Student: The target is a DNA-binding transcriptional regulator from Paenibacillaceae, with an XRE-family helix-turn-helix domain.

Target sequence: MNNNKNEKLISLRVVKGLSQDEAANLIGISRSMLAMMELGKRLGRYPTLKKVADFYGSTVEEIFYAQNAHVKRHKTKSA

Starting antibody Fv, numbered sequentially along each chain: VH: DVQLQESGPSLVKPSQTLSLTCSVTGDSISSNVNSWIRKFPGNRLEYMGYVDLNGITNYNPSLKSRISITRDTSKNQYYLDLNSVTTEDTATYYCANNGLKYWGQGTLVTVSA VL: DIVLTQSPATLSVTPGNSVSLSCRASQSVGNHLHWYQQKSHESPRLLIKYASTRLSGIPSRFSGSGSGTDFTLSINSVETEDFGMYFCQQDKASPWTFGGGTKLEIK

A model of the two together, with the target as the first chain:
Amino acid sequence: MNNNKNEKLISLRVVKGLSQDEAANLIGISRSMLAMMELGKRLGRYPTLKKVADFYGSTVEEIFYAQNAHVKRHKTKSA
Amino acid sequence: DVQLQESGPSLVKPSQTLSLTCSVTGDSISSNVNSWIRKFPGNRLEYMGYVDLNGITNYNPSLKSRISITRDTSKNQYYLDLNSVTTEDTATYYCANNGLKYWGQGTLVTVSA
Amino acid sequence: DIVLTQSPATLSVTPGNSVSLSCRASQSVGNHLHWYQQKSHESPRLLIKYASTRLSGIPSRFSGSGSGTDFTLSINSVETEDFGMYFCQQDKASPWTFGGGTKLEIK
């Protein structure tokens, strides 16, 4: 399993039965951007993250930061 | 070609557990989100819940204390257990996946003393 | 829960005439509204996804429109194989819900 993969984001799309192309079109972003977000290779700017979260009825934090929540909270405490 | 097939008992007594199997061919359940839906007499459909490609479940809150959806990826099957059934659980039960594009043929389960 | 109210409950039509089926959501679902057909003794069949996108293999006489809370499934020139139940379904918010259905029957 790729450590960078955003499994939550992938699951949200698969739950709806959407290809990356279909989901990207419905969200209003490029297919390549969605693919890179799902692979964890590119995060994008907040307005783009917000479009994705709004489409799935979720939050930017839940989709893009929950996988690293333990690591983020640890680093926040240590800083 | 993706095919889903429900199996299990057609008659269950009140207070027992209703247990159904969905057998999937033509695709891996590990690549899909796999759902259970039921249709009551009178044509009311209810989405019951799913198990996702990582084995994480999401249940209709109305069933949360009674429902369990599990899977066996080696058999390419997923399962419904509904505990403590009453006559109000009499329905046709469907398995479905791919955003509810692919459906099994449905199985009628009657809950009767 | 988001309640989907379908109307009319029953719609009698002579083949060849056109009909519209209504689905109203209790709160906005954006375009996350889908239409299914179910004939007697068959499984539901997904016709239209995301309000207006017809699935491959669905006849062009079926079309969907609407957004937010008000949605319509239109059938131009109803054919005899079109009779049965029609359901709308939303997947914007958990739990996902179905409408109560519209029965399309021969007049």
């Amino acid at each position: 399993m790729n450590n960078n993969k955003n499994e939550k984001l992938i699951s949200l799309r698969v739950v709806k039965g959407l290809s990356q192309d279909e989901a990207a079109n419905l969200i209003g972003i490029s297919r390549s951007m969605l693919a890179m977000m799902e692979l964890g290779k590119r995060l994008g700017r907040y307005p783009t993250l917000k479009k994705v979260a709004d489409f799935y009825g979720s939050t930017v934090e839940e989709i893009f930061y929950a996988q690293n929540a333990h690591v983020k909270r640890h680093k926040t405490k240590s800083a | 070609d993706v095919q889903l097939q429900e199996s299990g008992p057609s008659l269950v007594k009140p207070s027992q557990t209703l247990s159904l199997t969905c057998s999937v061919t033509g695709d891996s359940i590990s690549s899909n989100v796999n759902s259970w839906i039921r249709k009551f007499p009178g044509n009311r459909l209810e989405y019951m819940g799913y198990v996702d490609l990582n084995g994480i479940t999401n249940y209709n809150p109305s069933l949360k204390s009674r429902i369990s959806i599990t899977r066996d990826t080696s058999k390419n099957q997923y399962y419904l257990d509904l505990n403590s059934v009453t006559t109000e659980d009499t329905a046709t039960y469907y398995c479905a996946n791919n955003g509810l594009k692919y459906w099994g043929q449905g199985t009628l389960v009657t809950v009767s003393a | 829960d988001i309640v989907l109210t379908q109307s009319p409950a029953t719609l009698s039509v002579t083949p060849g005439n056109s009909v519209s089926l209504s689905c109203r959501a209790s709160q906005s679902v954006g375009n996350h509204l889908h239409w299914y057909q179910q004939k007697s003794h068959e499984s539901p069949r997904l016709l239209i996804k995301y309000a207006s996108t017809r699935l491959s293999g669905i006849p062009s006489r079926f079309s969907g429109s609407g957004s937010g809370t008000d949605f319509t499934l239109s059938i131009n020139s109803v054919e005899t194989e079109d009779f049965g139940m029609y359901f709308c379904q939303q997947d914007k918010a958990s739990p996902w819900t179905f409408g109560g259905g519209t029965k399309l029957e021969i007049k």

Tutor: All structures and binding effects here are computed, not measured.

Student: VL Asn31 only grazes target Leu26. Weaker or stronger with VL p.Asn31Thr?

Tutor: Neither, by prediction. Threonine makes no lasting contact, so the original touch probably matters little.

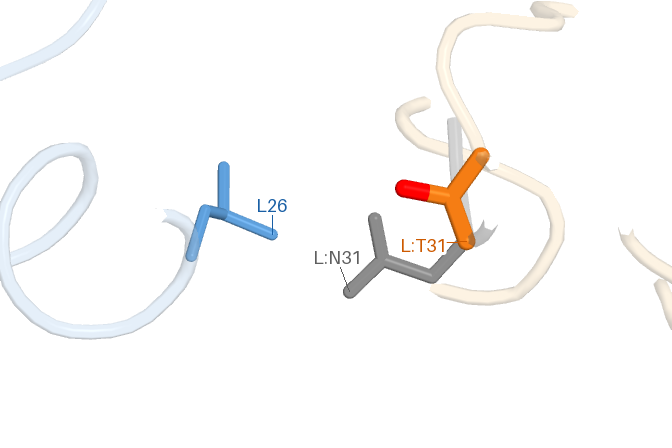
VL p.Asn31Thr beside target Leu26, with the old side chain gray, the new one orange and the target blue. Each close-up shows one of several predicted models, with close polar atoms joined by dashes; only those that persist from model to model count as bonds in the text.

Student: VH Tyr50 rests against target Val15. With VH p.Tyr50Asp + VL p.Asn31His, would the binder hold more firmly?

Tutor: No, less firmly in the model. VH Asp50 hardly reaches Val15 and VL His31 has no stable contact, though VH Asn54 gains a hydrogen bond to target Glu7. Lost hydrophobic cover is a plausible cause, but the swaps aren't separated.

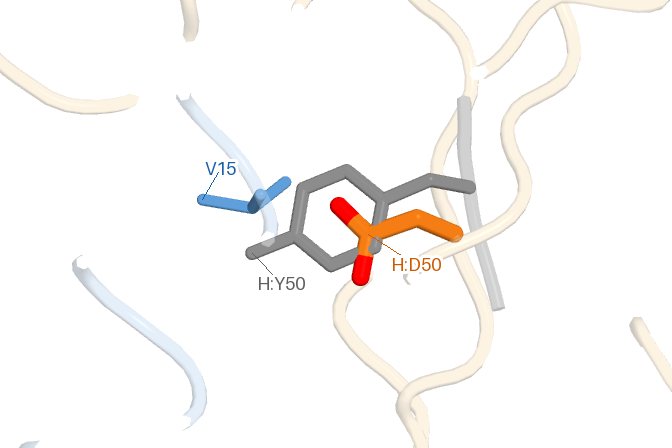
VH p.Tyr50Asp beside target Val15.

Student: VL Tyr50 lies against target Leu18, Leu26 and Phe55. How does VL p.Tyr50Arg rank against the working design, still our starting sequence?

Tutor: The working design is predicted to bind far more strongly. The variant finds no reliable pose, presumably because a charged group suits this hydrophobic patch poorly.

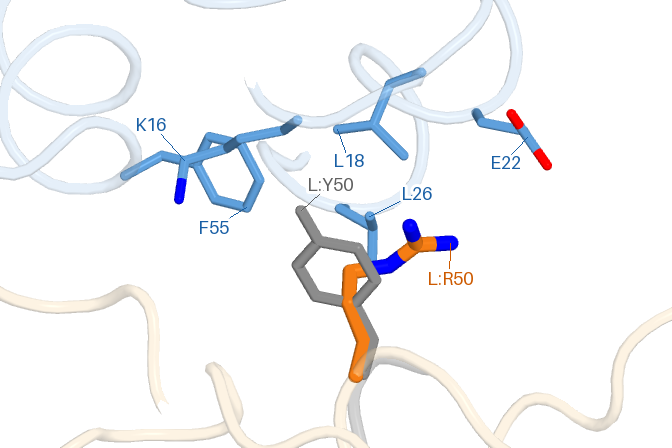
VL p.Tyr50Arg, overlaid on the earlier pose, with target Lys16, Leu18, Glu22, Leu26 and Phe55.

Student: VH Leu53 contacts target Val14. Does VH p.Leu53Tyr improve recognition?

Tutor: No, predicted recognition worsens. Tyrosine hydrogen-bonds to target Glu7 and meets Ile10 and Ser11, but leaves Val14. The new contacts apparently don't make up for that nonpolar fit.

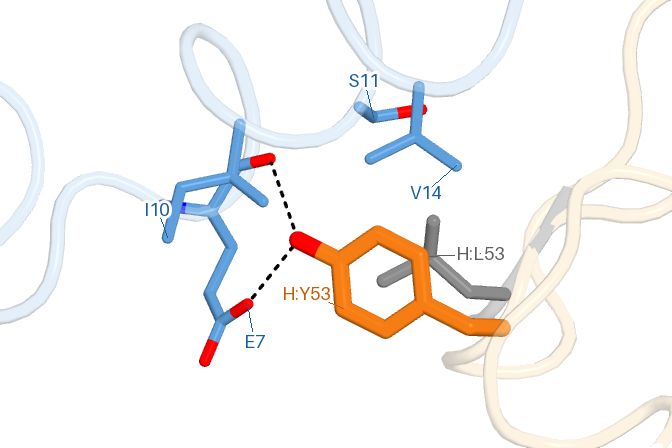
VH p.Leu53Tyr with target Glu7, Ile10, Ser11 and Val14.

Student: VH Gly99 skims target Val14 through Gly17, and VL Asp91 holds target Lys16 by a salt bridge and a backbone hydrogen bond. Tell me whether VH p.Gly99Ser + VL p.Asp91Trp affects binding.

Tutor: It seems to: modelled binding weakens sharply. The serine makes only glancing contact. Tryptophan keeps the backbone bond and leans on target Val15 and Lys16, but cannot pair with the lysine's charge. VL His32 also loses its bond to target Phe55's backbone. I suspect the missing salt bridge, though either swap could contribute.

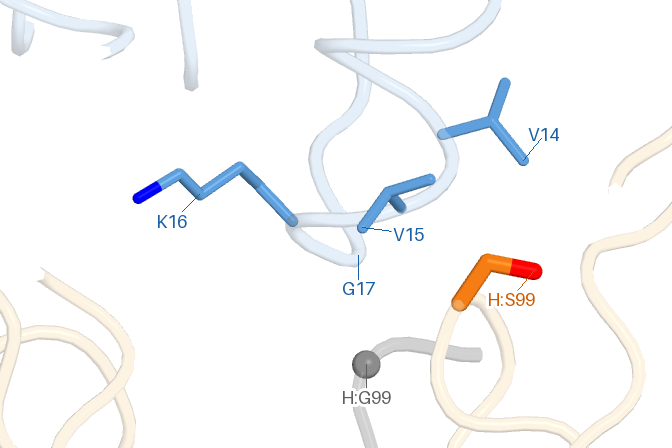
VH p.Gly99Ser with target Val14, Val15, Lys16 and Gly17.

Student: Back to VL Tyr50 on its hydrophobic patch. Weaker or stronger with VL p.Tyr50Trp?

Tutor: Weaker, the prediction says. Tryptophan keeps the patch and adds target Lys16, but VL Lys49 trades its salt bridge with target Glu22 for a bond to Lys16's backbone. The larger ring may displace its neighbor.

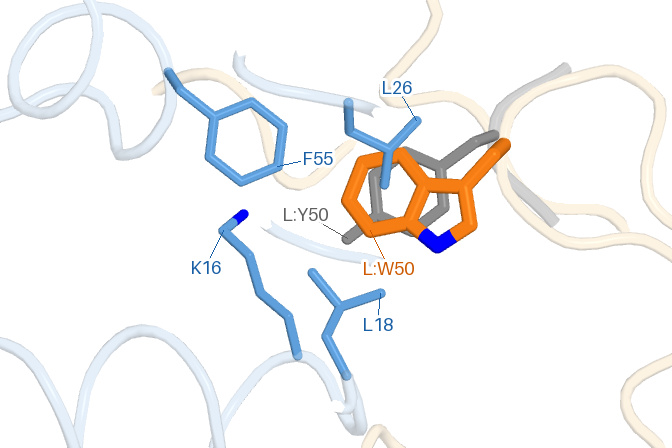
VL p.Tyr50Trp with target Lys16, Leu18, Leu26 and Phe55.

Student: VH Asn54 just brushes target Glu7. Would VH p.Asn54Leu give a firmer hold?

Tutor: No, the expected hold is about the same. Leucine settles against Glu7, but that contact alone seems to add little.

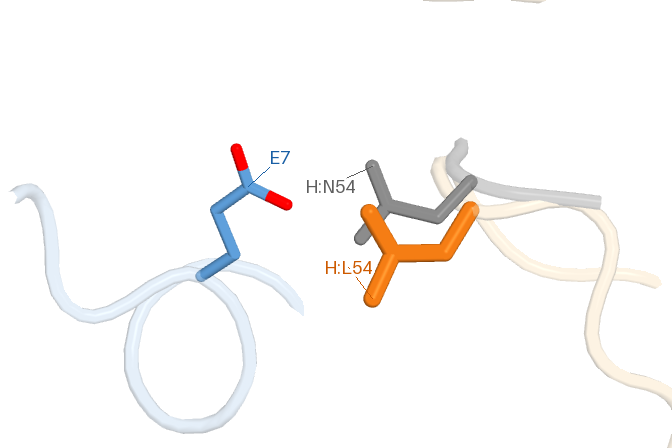
VH p.Asn54Leu beside target Glu7.

Student: VH Leu53 covers target Val14, and VL Asp91 pairs with target Lys16. Rank VH p.Leu53Ser + VL p.Asp91Gly against the working design.

Tutor: The working design is far stronger by prediction, and the variant has no dependable pose. A hydrophobic contact and a charge partner go together, so I can't apportion the loss.

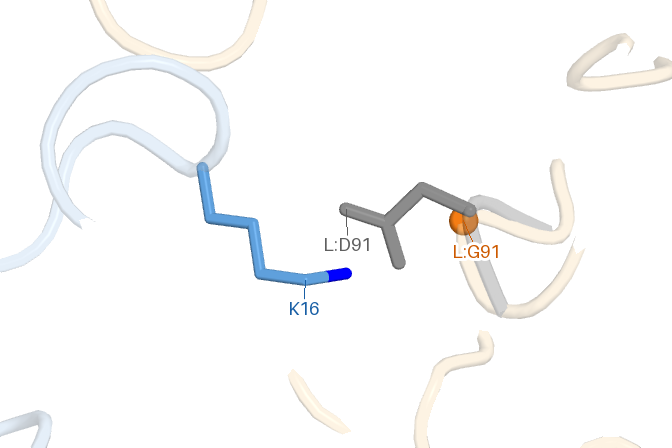
VL p.Asp91Gly, overlaid on the earlier pose, beside target Lys16.

Student: Does VH p.Leu53Val, a smaller side chain facing target Val14, improve recognition?

Tutor: No, it worsens in the model. Valine scarcely touches Val14. Taken with tyrosine, this suggests the position needs leucine's particular reach and shape.

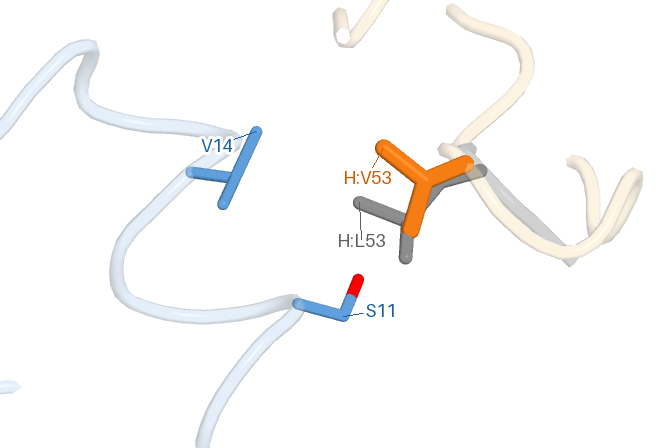
VH p.Leu53Val with target Ser11 and Val14.

Student: VH Asn32 sits at the edge of target Val14. Tell me whether VH p.Asn32Leu affects binding.

Tutor: It doesn't appear to in the prediction. Leucine's contact is equally faint, so its hydrophobicity probably goes unused.

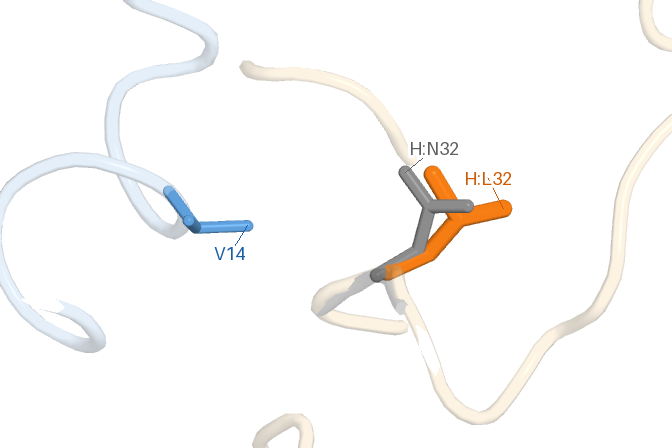
VH p.Asn32Leu beside target Val14.

Student: VH Tyr50 contacts target Val15, while VH Tyr59 has no regular partner on the target. Weaker or stronger with VH p.Tyr50His + p.Tyr59Gly?

Tutor: Stronger, as modelled, and this becomes the working design. Histidine keeps Val15, the glycine stays out of contact, and the pose shifts. VH Leu53 reaches target Ile10 and VH Gly99 forms a backbone hydrogen bond with Val15, while VH Asp52 loses its bond to target Ser11. Reseating may explain the gain, but neither swap can be credited alone.

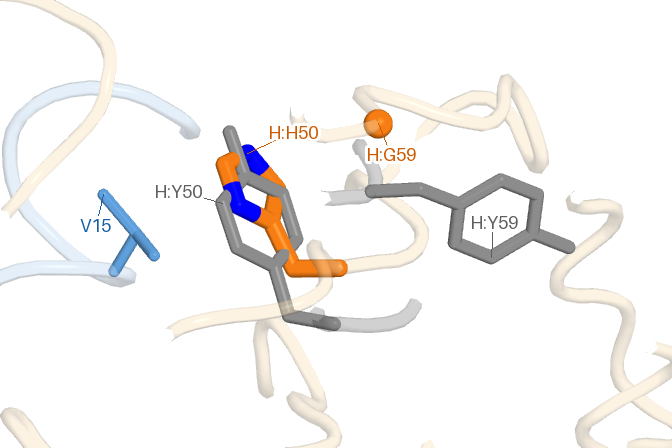
VH p.Tyr50His + p.Tyr59Gly, with target Val15.

Student: VH Asn54 now rests on target Glu7. Would VH p.Asn54Phe hold more firmly?

Tutor: Yes, more firmly by prediction, so it is carried forward. The ring spans target Glu7, Ile10 and Ser11. VH Asp52 regains its bond to Ser11 and VL His32 bonds to target Lys16, though VH Gly99's backbone bond goes. A broad ring likely covers more of this helix than leucine did, although leucine was tried in the earlier pose.

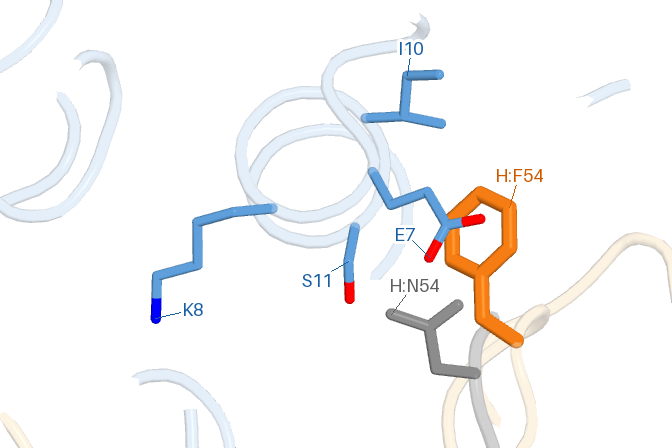
VH p.Asn54Phe with target Glu7, Lys8, Ile10 and Ser11.

Student: VH Asn32 grazes target Val14, and VH Gly99 skims target Val15 through Gly17. Where does VH p.Asn32Asp + p.Gly99Ala rank?

Tutor: The working design is predicted to be stronger. Aspartate remains peripheral and alanine presses on target Lys16. VH His50 loses target Val15, and VL Tyr50 loses target Phe55. The added methyl may crowd the interface, though the new charge could also matter.

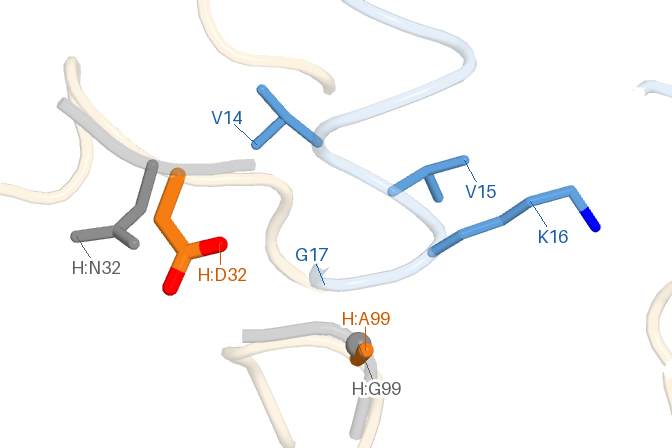
VH p.Asn32Asp + p.Gly99Ala with target Val14, Val15, Lys16 and Gly17.

Student: VH Gly99 lies by that same stretch, and VL Asn31 by target Leu26. Does VH p.Gly99Pro + VL p.Asn31His improve recognition?

Tutor: No, computed recognition is much worse. Proline meets target Val15, histidine finds no steady partner, and VH Asp52 and Leu53 stop packing against target Ser11. Glycine's small size or flexibility may be needed, but every replacement came with a second swap.

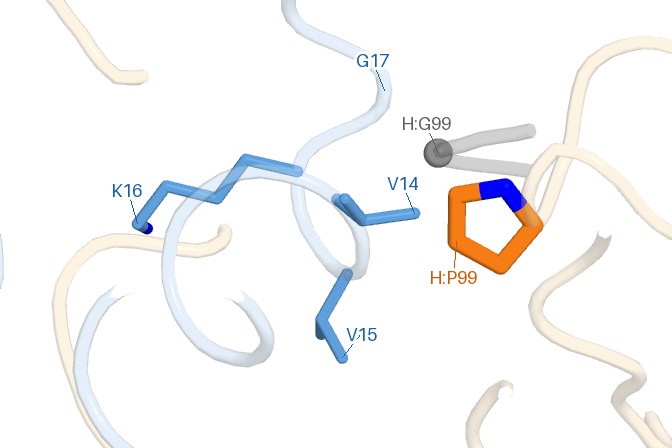
VH p.Gly99Pro with target Val14, Val15, Lys16 and Gly17.

Student: VH Phe54 covers target Glu7, Ile10 and Ser11. Tell me whether VH p.Phe54Lys affects binding.

Tutor: It seems to: predicted binding weakens. Lysine keeps only Glu7, with no salt bridge despite the opposite charges. Hydrogen bonds from VH Asp52 to Ser11 and VL His32 to target Lys16 also vanish. Surface coverage seems to count for more than charge here.

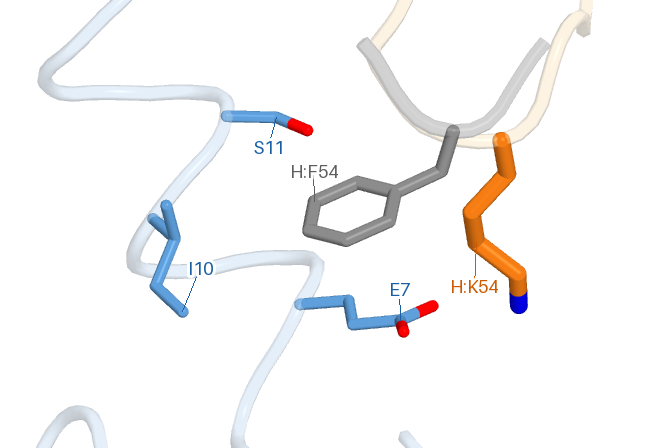
VH p.Phe54Lys with target Glu7, Ile10 and Ser11.

Student: VH Val33 touches target Val14 and Val15. Weaker or stronger with VH p.Val33Ala?

Tutor: Stronger in the model, making it the new working design. Alanine keeps only Val15, but VL His32 now nestles against target Lys16 and VL Lys92 bonds to target Phe55's backbone. Less bulk may let the light chain settle closer.

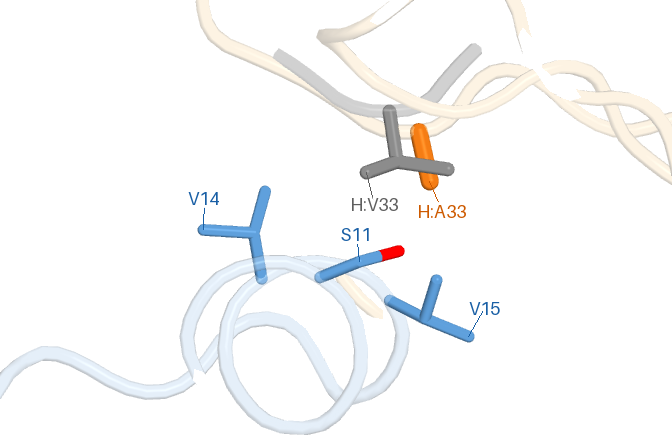
VH p.Val33Ala with target Ser11, Val14 and Val15.

Student: VH Ile56 leans on target Arg73. Would VH p.Ile56Lys give a firmer hold?

Tutor: No, about as firm, by prediction, so isoleucine stays. Lysine makes no lasting contact, and VL His32 and Lys92 ease off target Lys16 and Gly57, respectively. These contacts appear dispensable.

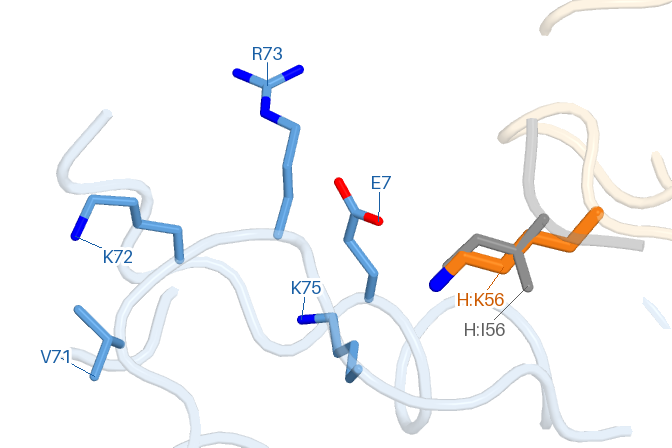
VH p.Ile56Lys with target Glu7, Val71, Lys72, Arg73 and Lys75.

Student: VL Tyr50 still covers target Leu18, Leu26 and Phe55. Rank VL p.Tyr50Met against the working design.

Tutor: They look equivalent in the prediction, and tyrosine stays. Methionine keeps Leu26 and Phe55 but lets go of Leu18. Alongside arginine and tryptophan, this suggests a need for moderate, uncharged bulk, not necessarily a ring.

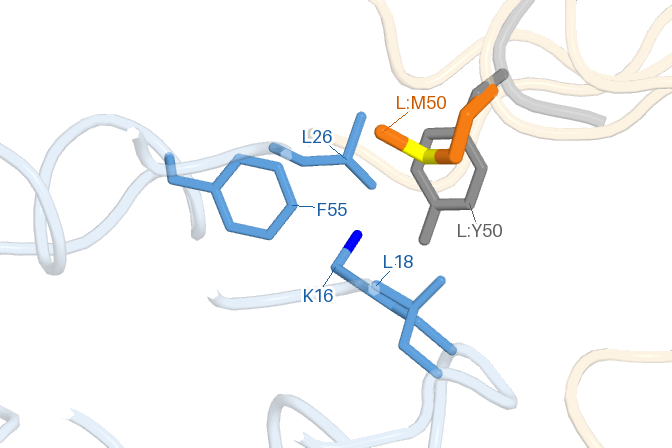
VL p.Tyr50Met with target Lys16, Leu18, Leu26 and Phe55.

Student: Which design is best overall?

Tutor: The one with VH p.Val33Ala + p.Tyr50His + p.Asn54Phe + p.Tyr59Gly and an unchanged VL. It is predicted to bind far better than the start, with a confidently modelled interface.

Final sequence: VH: DVQLQESGPSLVKPSQTLSLTCSVTGDSISSNANSWIRKFPGNRLEYMGHVDLFGITNGNPSLKSRISITRDTSKNQYYLDLNSVTTEDTATYYCANNGLKYWGQGTLVTVSA VL: DIVLTQSPATLSVTPGNSVSLSCRASQSVGNHLHWYQQKSHESPRLLIKYASTRLSGIPSRFSGSGSGTDFTLSINSVETEDFGMYFCQQDKASPWTFGGGTKLEIK

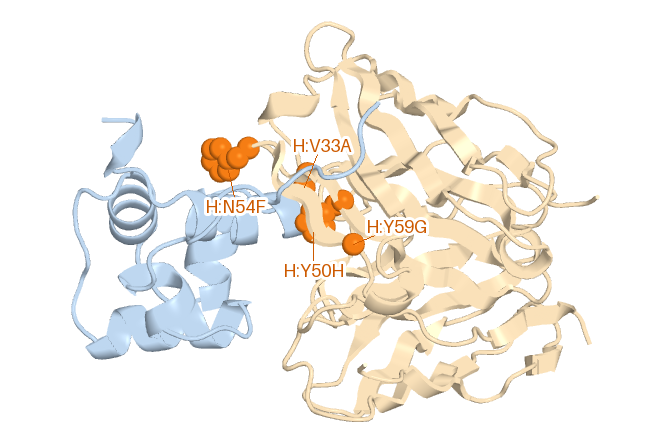
The final complex, with the target pale blue, the binder pale orange and the changed side chains as orange spheres.

Student: So what does this target want?

Tutor: The predictions favor close-fitting cover on the target helix from Glu7 to Val15: an aromatic ring at VH 54, leucine at VH 53, and small alanine at VH 33. VH His50, which came with VH Gly59, joins VL Trp96 on target Val15, while VH Asp52 hydrogen-bonds to target Ser11.

On the light chain, they favor tyrosine or methionine at VL 50 against the hydrophobic patch around target Leu26 and Phe55. The best design also keeps two salt bridges, VL Asp91 to target Lys16 and VL Lys49 to target Glu22, plus hydrogen bonds from VL His32 and Lys92 to the target backbone around Phe55.

They argue against arginine or tryptophan at VL 50, valine or tyrosine at VH 53, and lysine at VH 54. Replacing VH Gly99 or VL Asp91 also looks risky, though that evidence comes only from paired swaps.